Biochemist: How does a small protein grip a surface where greasy valines and prolines lie among charged arginines? That is the problem on this DUF1508 domain-containing protein from Streptomycetaceae.

The target is: MGDVLVGRGRCSAAQVGDGLYGWRLKALNGRVVGVSVPCYRTEEAALTACQALCLEGAVAIAEHARIAHVHQGVGWVWTVSLTAGRPLARSPRAYERYGTCRKSLGSFVALLEEVAA

The starting 64-residue minibinder is: MLRTERYKLKDGSYMFLEIWEGEEFIMAIVRFENKPDVTLDPALSSPEDYIKFAKEKFRDEILQ

In silico complex, binder last:
């Protein structure tokens, strides 16, 4: 298994709207552990943003995580910001249980810590 | 670039729609005085689209 990549995560870009892209961060087993909050105008911009996130590492990012209920009955999500309170990443889905959402955030942070090491 | 739109709500408080637009990205978030911020989930390509979406999403709360 190769482990030498810029950003060391499994960054990929996907279309999220008409002419708009977002990034996904995947664990080695293929699970999506986090997605972008901003929309990007090109696949390259989305990938560059994901790679930059991986390079900055997880510890400071995790301290800016928030877990909130999205809507009544919809579920729990997490978001992560780096600076100025602007979210950069979020959970890949809403979760029915708070504990599952918390574990999802843990997986995201753990992947970023592995990449930064 | 940050663009902010302010809307008065029926409860007398304000909400602030912040649209963050860089050369390669766009996003929007609604900040409230009395409750948690809401990141707008739809992937929209322009500030005008986010303004239209936010006005519709919060139409029952906006005073006008």
């Amino acid at each position: 298994m190769g482990d030498v990549l810029v950003g060391r995560g499994r960054c990929s870009a996907a279309q999220v709207g008409d002419g708009l892209y977002g990034w996904r961060l995947k664990a080695l087993n293929g699970r999506v552990v986090g997605v972008s909050v901003p929309c990007y105008r090109t696949e390259e911009a989305a990938l560059t943003a994901c790679q930059a996130l991986c390079l900055e590492g997880a510890v400071a990012i995790a301290e800016h995580a928030r877990i909130a209920h999205v809507h009544q009955g919809v579920g729990w999500v997490w978001t992560v910001s780096l600076t100025a309170g602007r979210p950069l990443a979020r959970s890949p889905r809403a979760y029915e249980r708070y504990g599952t959402c918390r574990k999802s955030l843990g997986s995201f942070v753990a992947l970023l810590e592995e990449v930064a090491a | 670039m940050l663009r902010t739109e302010r809307y008065k709500l029926k409860d007398g408080s304000y909400m602030f729609l912040e649209i963050w637009e860089g050369e390669e990205f766009i996003m929007a978030i609604v900040r409230f005085e009395n409750k948690p911020d809401v990141t707008l989930d739809p992937a929209l390509s322009s500030p005008e689209d986010y303004i239209k979406f936010a006005k519709e999403k919060f139409r029952d709360e906006i005073l006008q």

Structural biologist: Every structure and effect here comes from comparing computed models, not from measurement. Initially, the binder's Glu24 and Ile26 pair backbone to backbone with target Arg41 and Cys39, while its Phe25 and Met27 rest against target Pro38 and Arg86.

Biochemist: Call the best design so far the template. Is a mutant with E23Q, I26Y and L44E a stronger or weaker binder?

Structural biologist: Much weaker, by prediction. Binder loop residues Glu23 and Leu44 only graze the target, while Ile26 belongs to the paired strand. Tyrosine might crowd that pairing, but the mutant cannot be placed reliably, so the cause is uncertain.

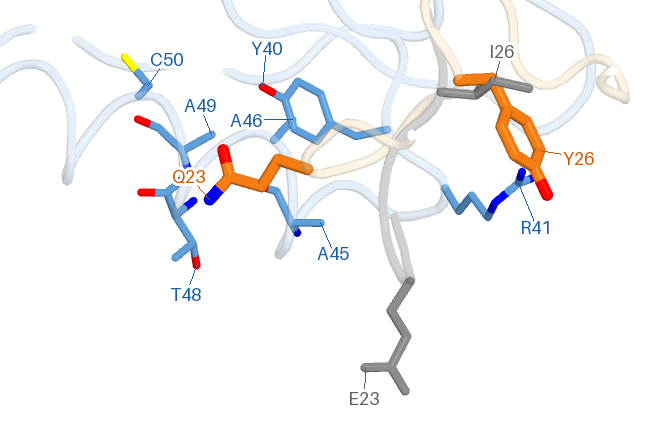
E23Q and I26Y overlaid on the template's position near target Tyr40, Arg41 and Ala45, with old side chains gray, new ones orange and target residues blue. These views use one predicted model apiece and draw its polar contacts as dashes; the description keeps to bonds found in a majority of the models.

Biochemist: Assess whether G22S with E23K damages binding.

Structural biologist: It doesn't; predicted binding improves greatly. Binder Gly22, ending the second strand, had no steady contact, whereas Ser22 hydrogen-bonds through backbone to target Arg41. Lys23 only brushes that arginine, as glutamate did. The binder's Trp20 also gains target Ala84, and its Ile26 gains Arg41. The turn may sit better, though neither mutation is isolated. This becomes the template.

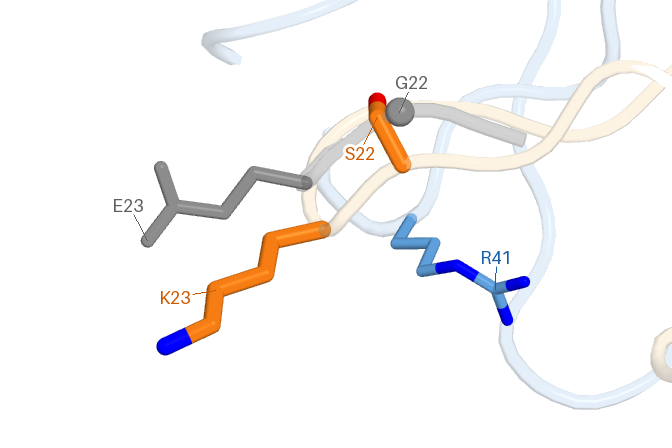
G22S and E23K beside target Arg41.

Biochemist: Assume S22Q, K23Y and D41E are introduced. Is binding predicted to drop?

Structural biologist: Yes, sharply. The backbone bond to target Arg41 shifts from binder position 22 to Tyr23, and binder Trp20 loses target Ala84. The new Glu41, in a binder loop, scarcely reaches target Arg90. Larger residues may unsettle the turn.

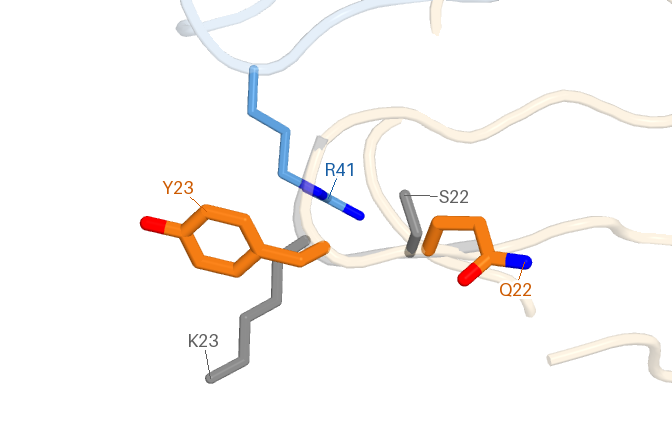
S22Q and K23Y beside target Arg41.

Biochemist: Does K23E with A43P outperform the template?

Structural biologist: No, it is predicted to fall far short. Binder Glu23 only skims target Arg41, like lysine, despite its complementary charge. Pro43 keeps alanine's contact with target Val16 and adds Cys39, but binder Trp20 loses target Ala84 and Ile26 loses Arg41. Proline's rigidity could be distorting its loop.

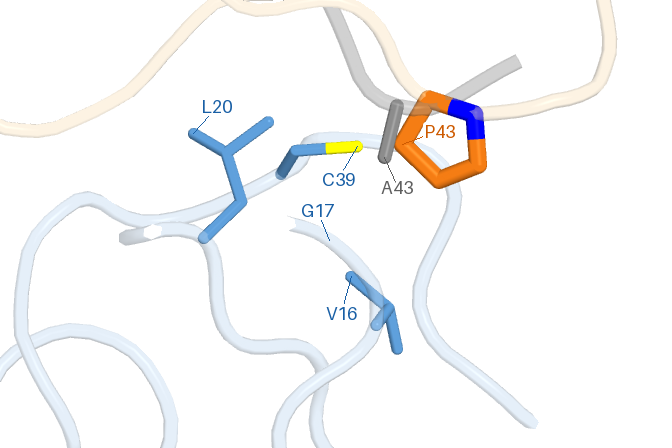
A43P near target Val16, Gly17, Leu20 and Cys39.

Biochemist: Do I26W, M27V and F58Q together make a stronger or weaker binder?

Structural biologist: A far weaker one is expected. These mutations alter the binder's paired strand at Ile26 and Met27, and remove the helix's Phe58 ring from target His71. No dependable complex emerges, so I cannot apportion blame.

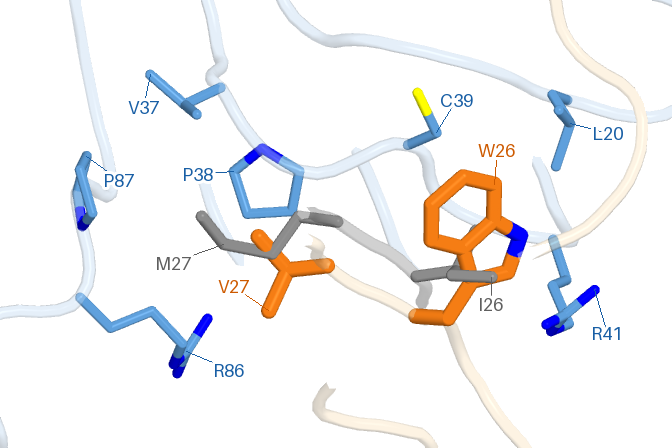
M27V and I26W overlaid on the template's position near target Val37, Pro38, Cys39 and Arg41.

Biochemist: Assess whether M27S with A43P harms binding.

Structural biologist: It does; modelled binding suffers badly. Binder Met27 touched target Val37, Pro38, Arg86 and Pro87; serine keeps only Pro38. Binder Phe25 also loses target Arg86, and Pro43 again adds target Cys39. A hydroxyl may suit this greasy patch poorly, but A43P recurs from another poor mutant and could be responsible.

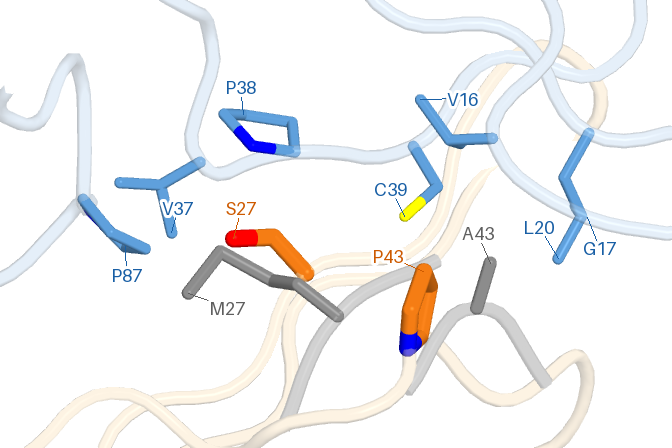
M27S and A43P near target Val16, Pro38, Cys39 and Pro87.

Biochemist: Suppose S22T, K23L and S45G go in. Should binding drop?

Structural biologist: Yes, it is predicted to drop steeply. Binder Ser22 and Ser45 both make backbone hydrogen bonds to target Arg41. Branching in the turn or a floppier loop could disturb them, but the mutant's placement is too uncertain to tell.

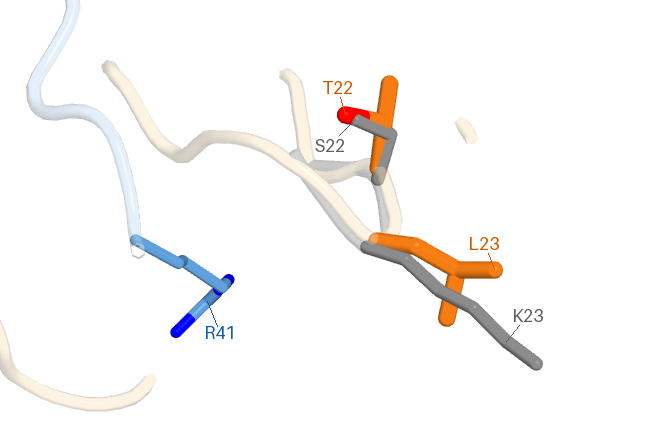
S22T and K23L overlaid on the template's position beside target Arg41.

Biochemist: Does M27A alone outperform the template?

Structural biologist: Yes, in the prediction it does. Binder Ala27 keeps target Pro38 and Pro87 while giving up Val37 and Arg86. Binder Trp20 gains target Gly85 and Asp37 meets target Arg66, although Ser22 loses its bond to target Arg41 and binder Arg31 comes near the like-charged Arg66. I infer that a small nonpolar side chain lets the strand settle more comfortably. M27A joins the template.

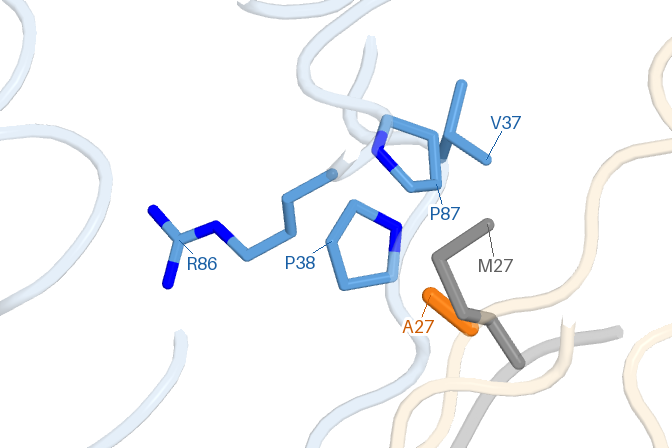
M27A among target Val37, Pro38, Arg86 and Pro87.

Biochemist: Is W20Y with I29V stronger or weaker?

Structural biologist: Weaker, as modelled. On the binder's second strand, Tyr20 covers target Gly85, Arg86 and Pro87 as tryptophan did; on the third, Val29 still meets target Pro87. Binder Asp37 loses target Arg66. Both replacements are smaller and perhaps bury less surface.

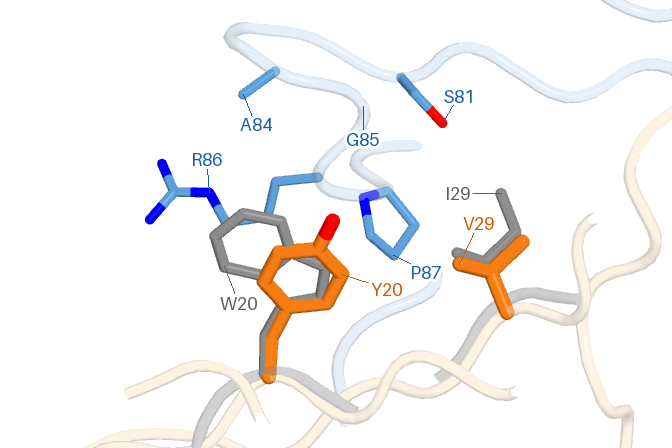
W20Y and I29V near target Gly85, Arg86 and Pro87.

Biochemist: Assess whether W20Y damages binding when paired with D41T.

Structural biologist: The pair does; predicted binding suffers. Tyr20 covers the same target loop. Binder Asp41 hardly reached target Gln72, while Thr41 leans on target Arg90. However, binder Thr39 loses its backbone bond to target Gln72, and Asp37 again leaves target Arg66.

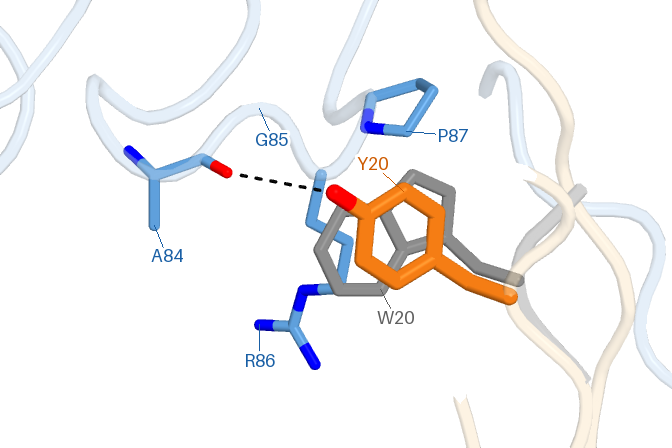
W20Y against the target loop from Ala84 to Pro87.

Biochemist: Assume W20Y comes with K55R. Is a drop predicted?

Structural biologist: No, binding is predicted to stay level. Position 55, in the binder's helix, makes no lasting contact either way. Here Tyr20 also hydrogen-bonds to the target backbone at Ala84, Gly85 and Arg86, which may compensate for its smaller ring. The template stays.

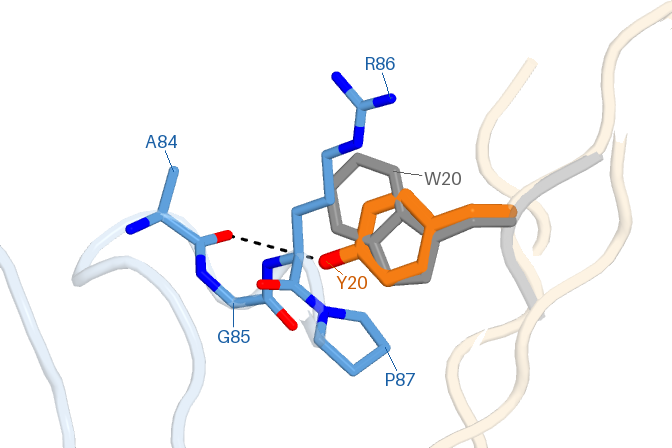
W20Y beside target Ala84, Gly85, Arg86 and Pro87.

Biochemist: Does a mutant with K35A, T39V and D41T outperform the template?

Structural biologist: Yes, computed binding improves. All lie in a binder loop, where position 35 stays clear of the target. Val39 keeps threonine's contacts with target Val37 and Thr79 without the bond to Gln72, and Thr41 rests on target Arg90. Binder Phe32 and Val38 gain target His71, Pro36 gains Ala68, and the like-charge encounter with target Arg66 disappears. A less polar loop plausibly packs better, but D41T also appeared in a weaker mutant, so credit stays with the set. All are carried forward.

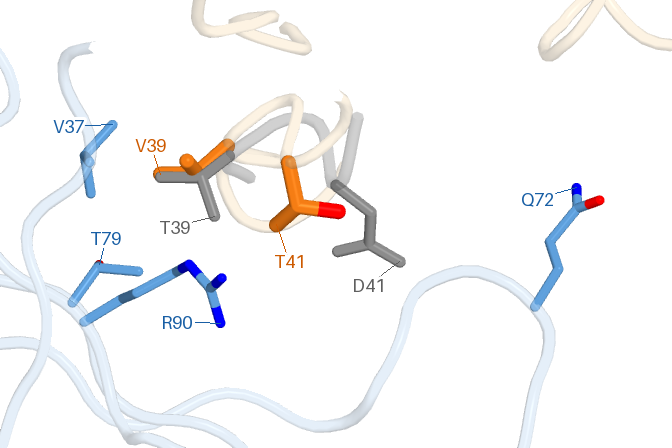
T39V and D41T near target Val37, Gln72, Thr79 and Arg90.

Biochemist: With F32Y, L44Y and S45I, is the binder stronger or weaker?

Structural biologist: Considerably weaker, the models suggest. Binder Tyr32 loses phenylalanine's contact with target His71, Tyr44 remains marginal, and Ile45 keeps the backbone bond to target Arg41 but loses Leu20. Binder Val39 and Thr41 also leave target Thr79 and Arg90, so the added bulk may displace the loop.

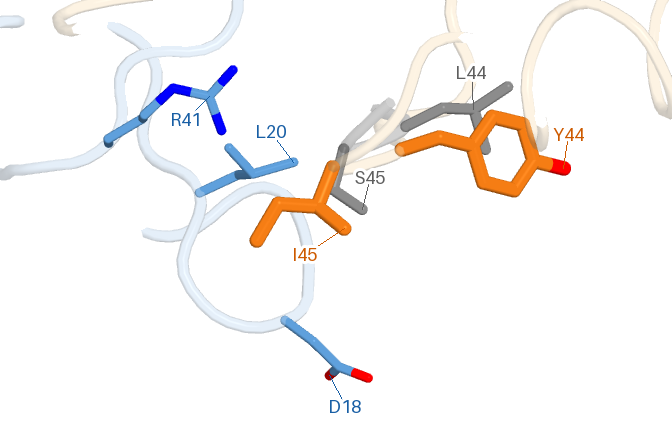
S45I and L44Y near target Asp18, Leu20 and Arg41.

Biochemist: Assess whether E24K, A27R and F58L damage binding.

Structural biologist: They do, severely, by prediction, and no credible arrangement is found. Binder Glu24 pairs with the backbone of target Arg41, Ala27 sits on target Pro38, and Phe58 on target His71. New positive charges near the target's arginines could repel, though that is conjecture.

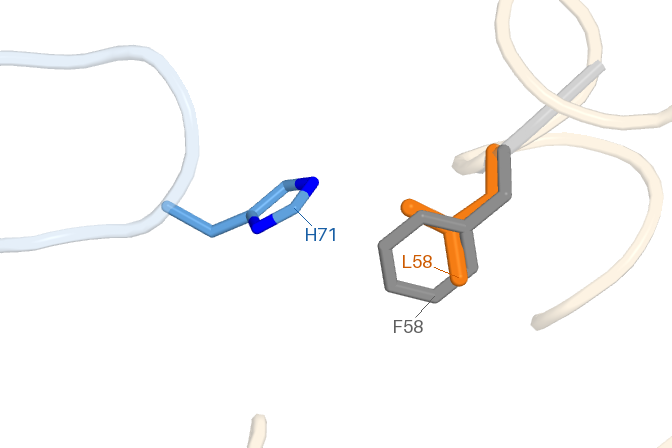
F58L overlaid on the template's position beside target His71.

Biochemist: Suppose W20Y is combined with D49G. Is binding expected to fall?

Structural biologist: No, it is expected to hold, and the template is unchanged. Binder helix position 49 has no steady contact before or after. Tyr20 packs against target Arg86 and Pro87, trading tryptophan's wider coverage for a hydrogen bond to the Gly85 backbone. Tyrosine keeps pace in the mutants where it makes such bonds.

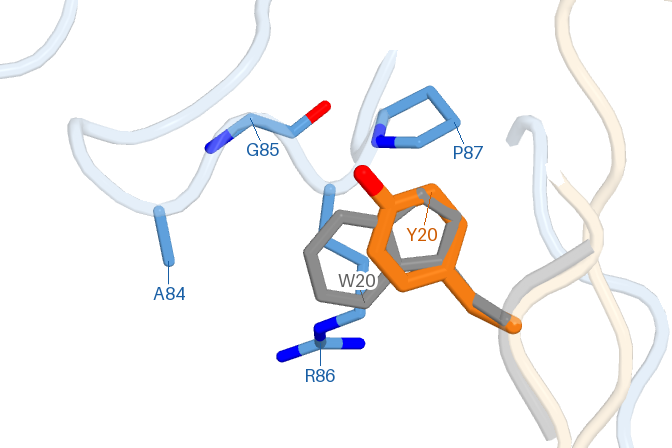
W20Y alongside target residues Ala84 through Pro87.

Biochemist: Does A27M with V39Y outperform the template?

Structural biologist: No, it underperforms by a wide predicted margin. Binder Met27 regains target Val37, Arg86 and Pro87, but Tyr39 abandons valine's seat on target Val37 and Thr79 and just grazes His71. Neighboring loop contacts rearrange. Methionine has already fared worse than alanine, and tyrosine may be too large.

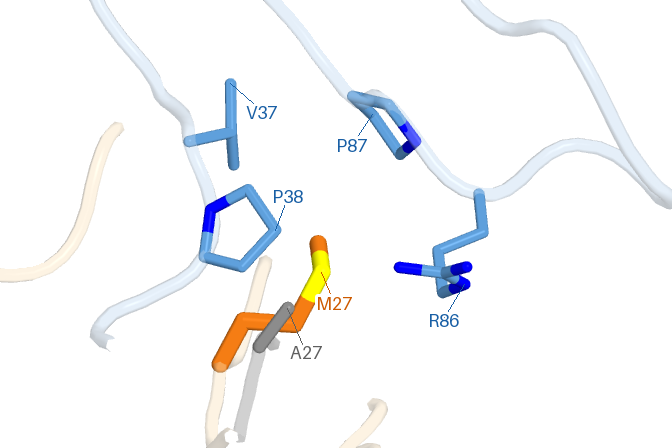
A27M among target Val37, Pro38, Arg86 and Pro87.

Biochemist: Which design is best overall?

Structural biologist: The one carrying G22S, E23K, M27A, K35A, T39V and D41T, with a confidently modelled interface and far better predicted binding than the start.

Its sequence is: MLRTERYKLKDGSYMFLEIWESKEFIAAIVRFENAPDVVLTPALSSPEDYIKFAKEKFRDEILQ

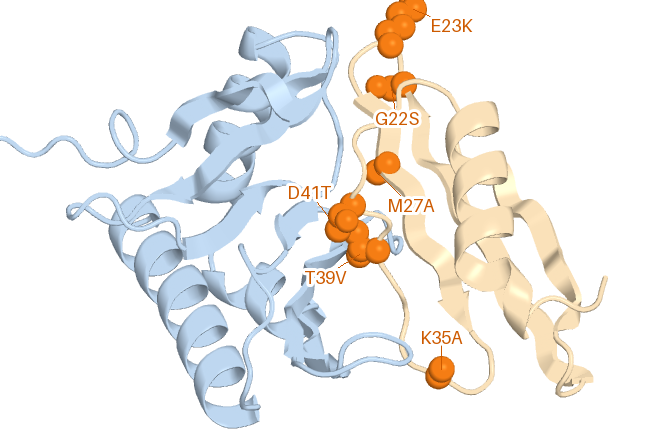
The final complex, with the target pale blue, the binder pale orange and side chains that differ from the start as orange spheres.

Biochemist: So what does this target want from a binder?

Structural biologist: The predictions favor a strand whose positions 24 and 26 pair with the backbone of target Arg41 and Cys39, with binder Glu21 forming a salt bridge to that arginine and Ser22 and Lys23 in the turn. Around target Pro38 and the Ala84 to Pro87 loop, they favor binder aromatics at 20 and 25, a small alanine at 27 and isoleucine at 29. Tyrosine at 20 at best matches tryptophan.

Beyond that, the favored binder sets Phe32, Val38 and Phe58 against target His71, compact Val39 against target Val37 and Thr79, and Thr41 against target Arg90. The models discourage proline at binder position 43, bulkier residues at 22, 26, 39 or 45, and long or polar ones at 27. Apart from methionine at 27, those warnings rest on combined mutations and remain tentative.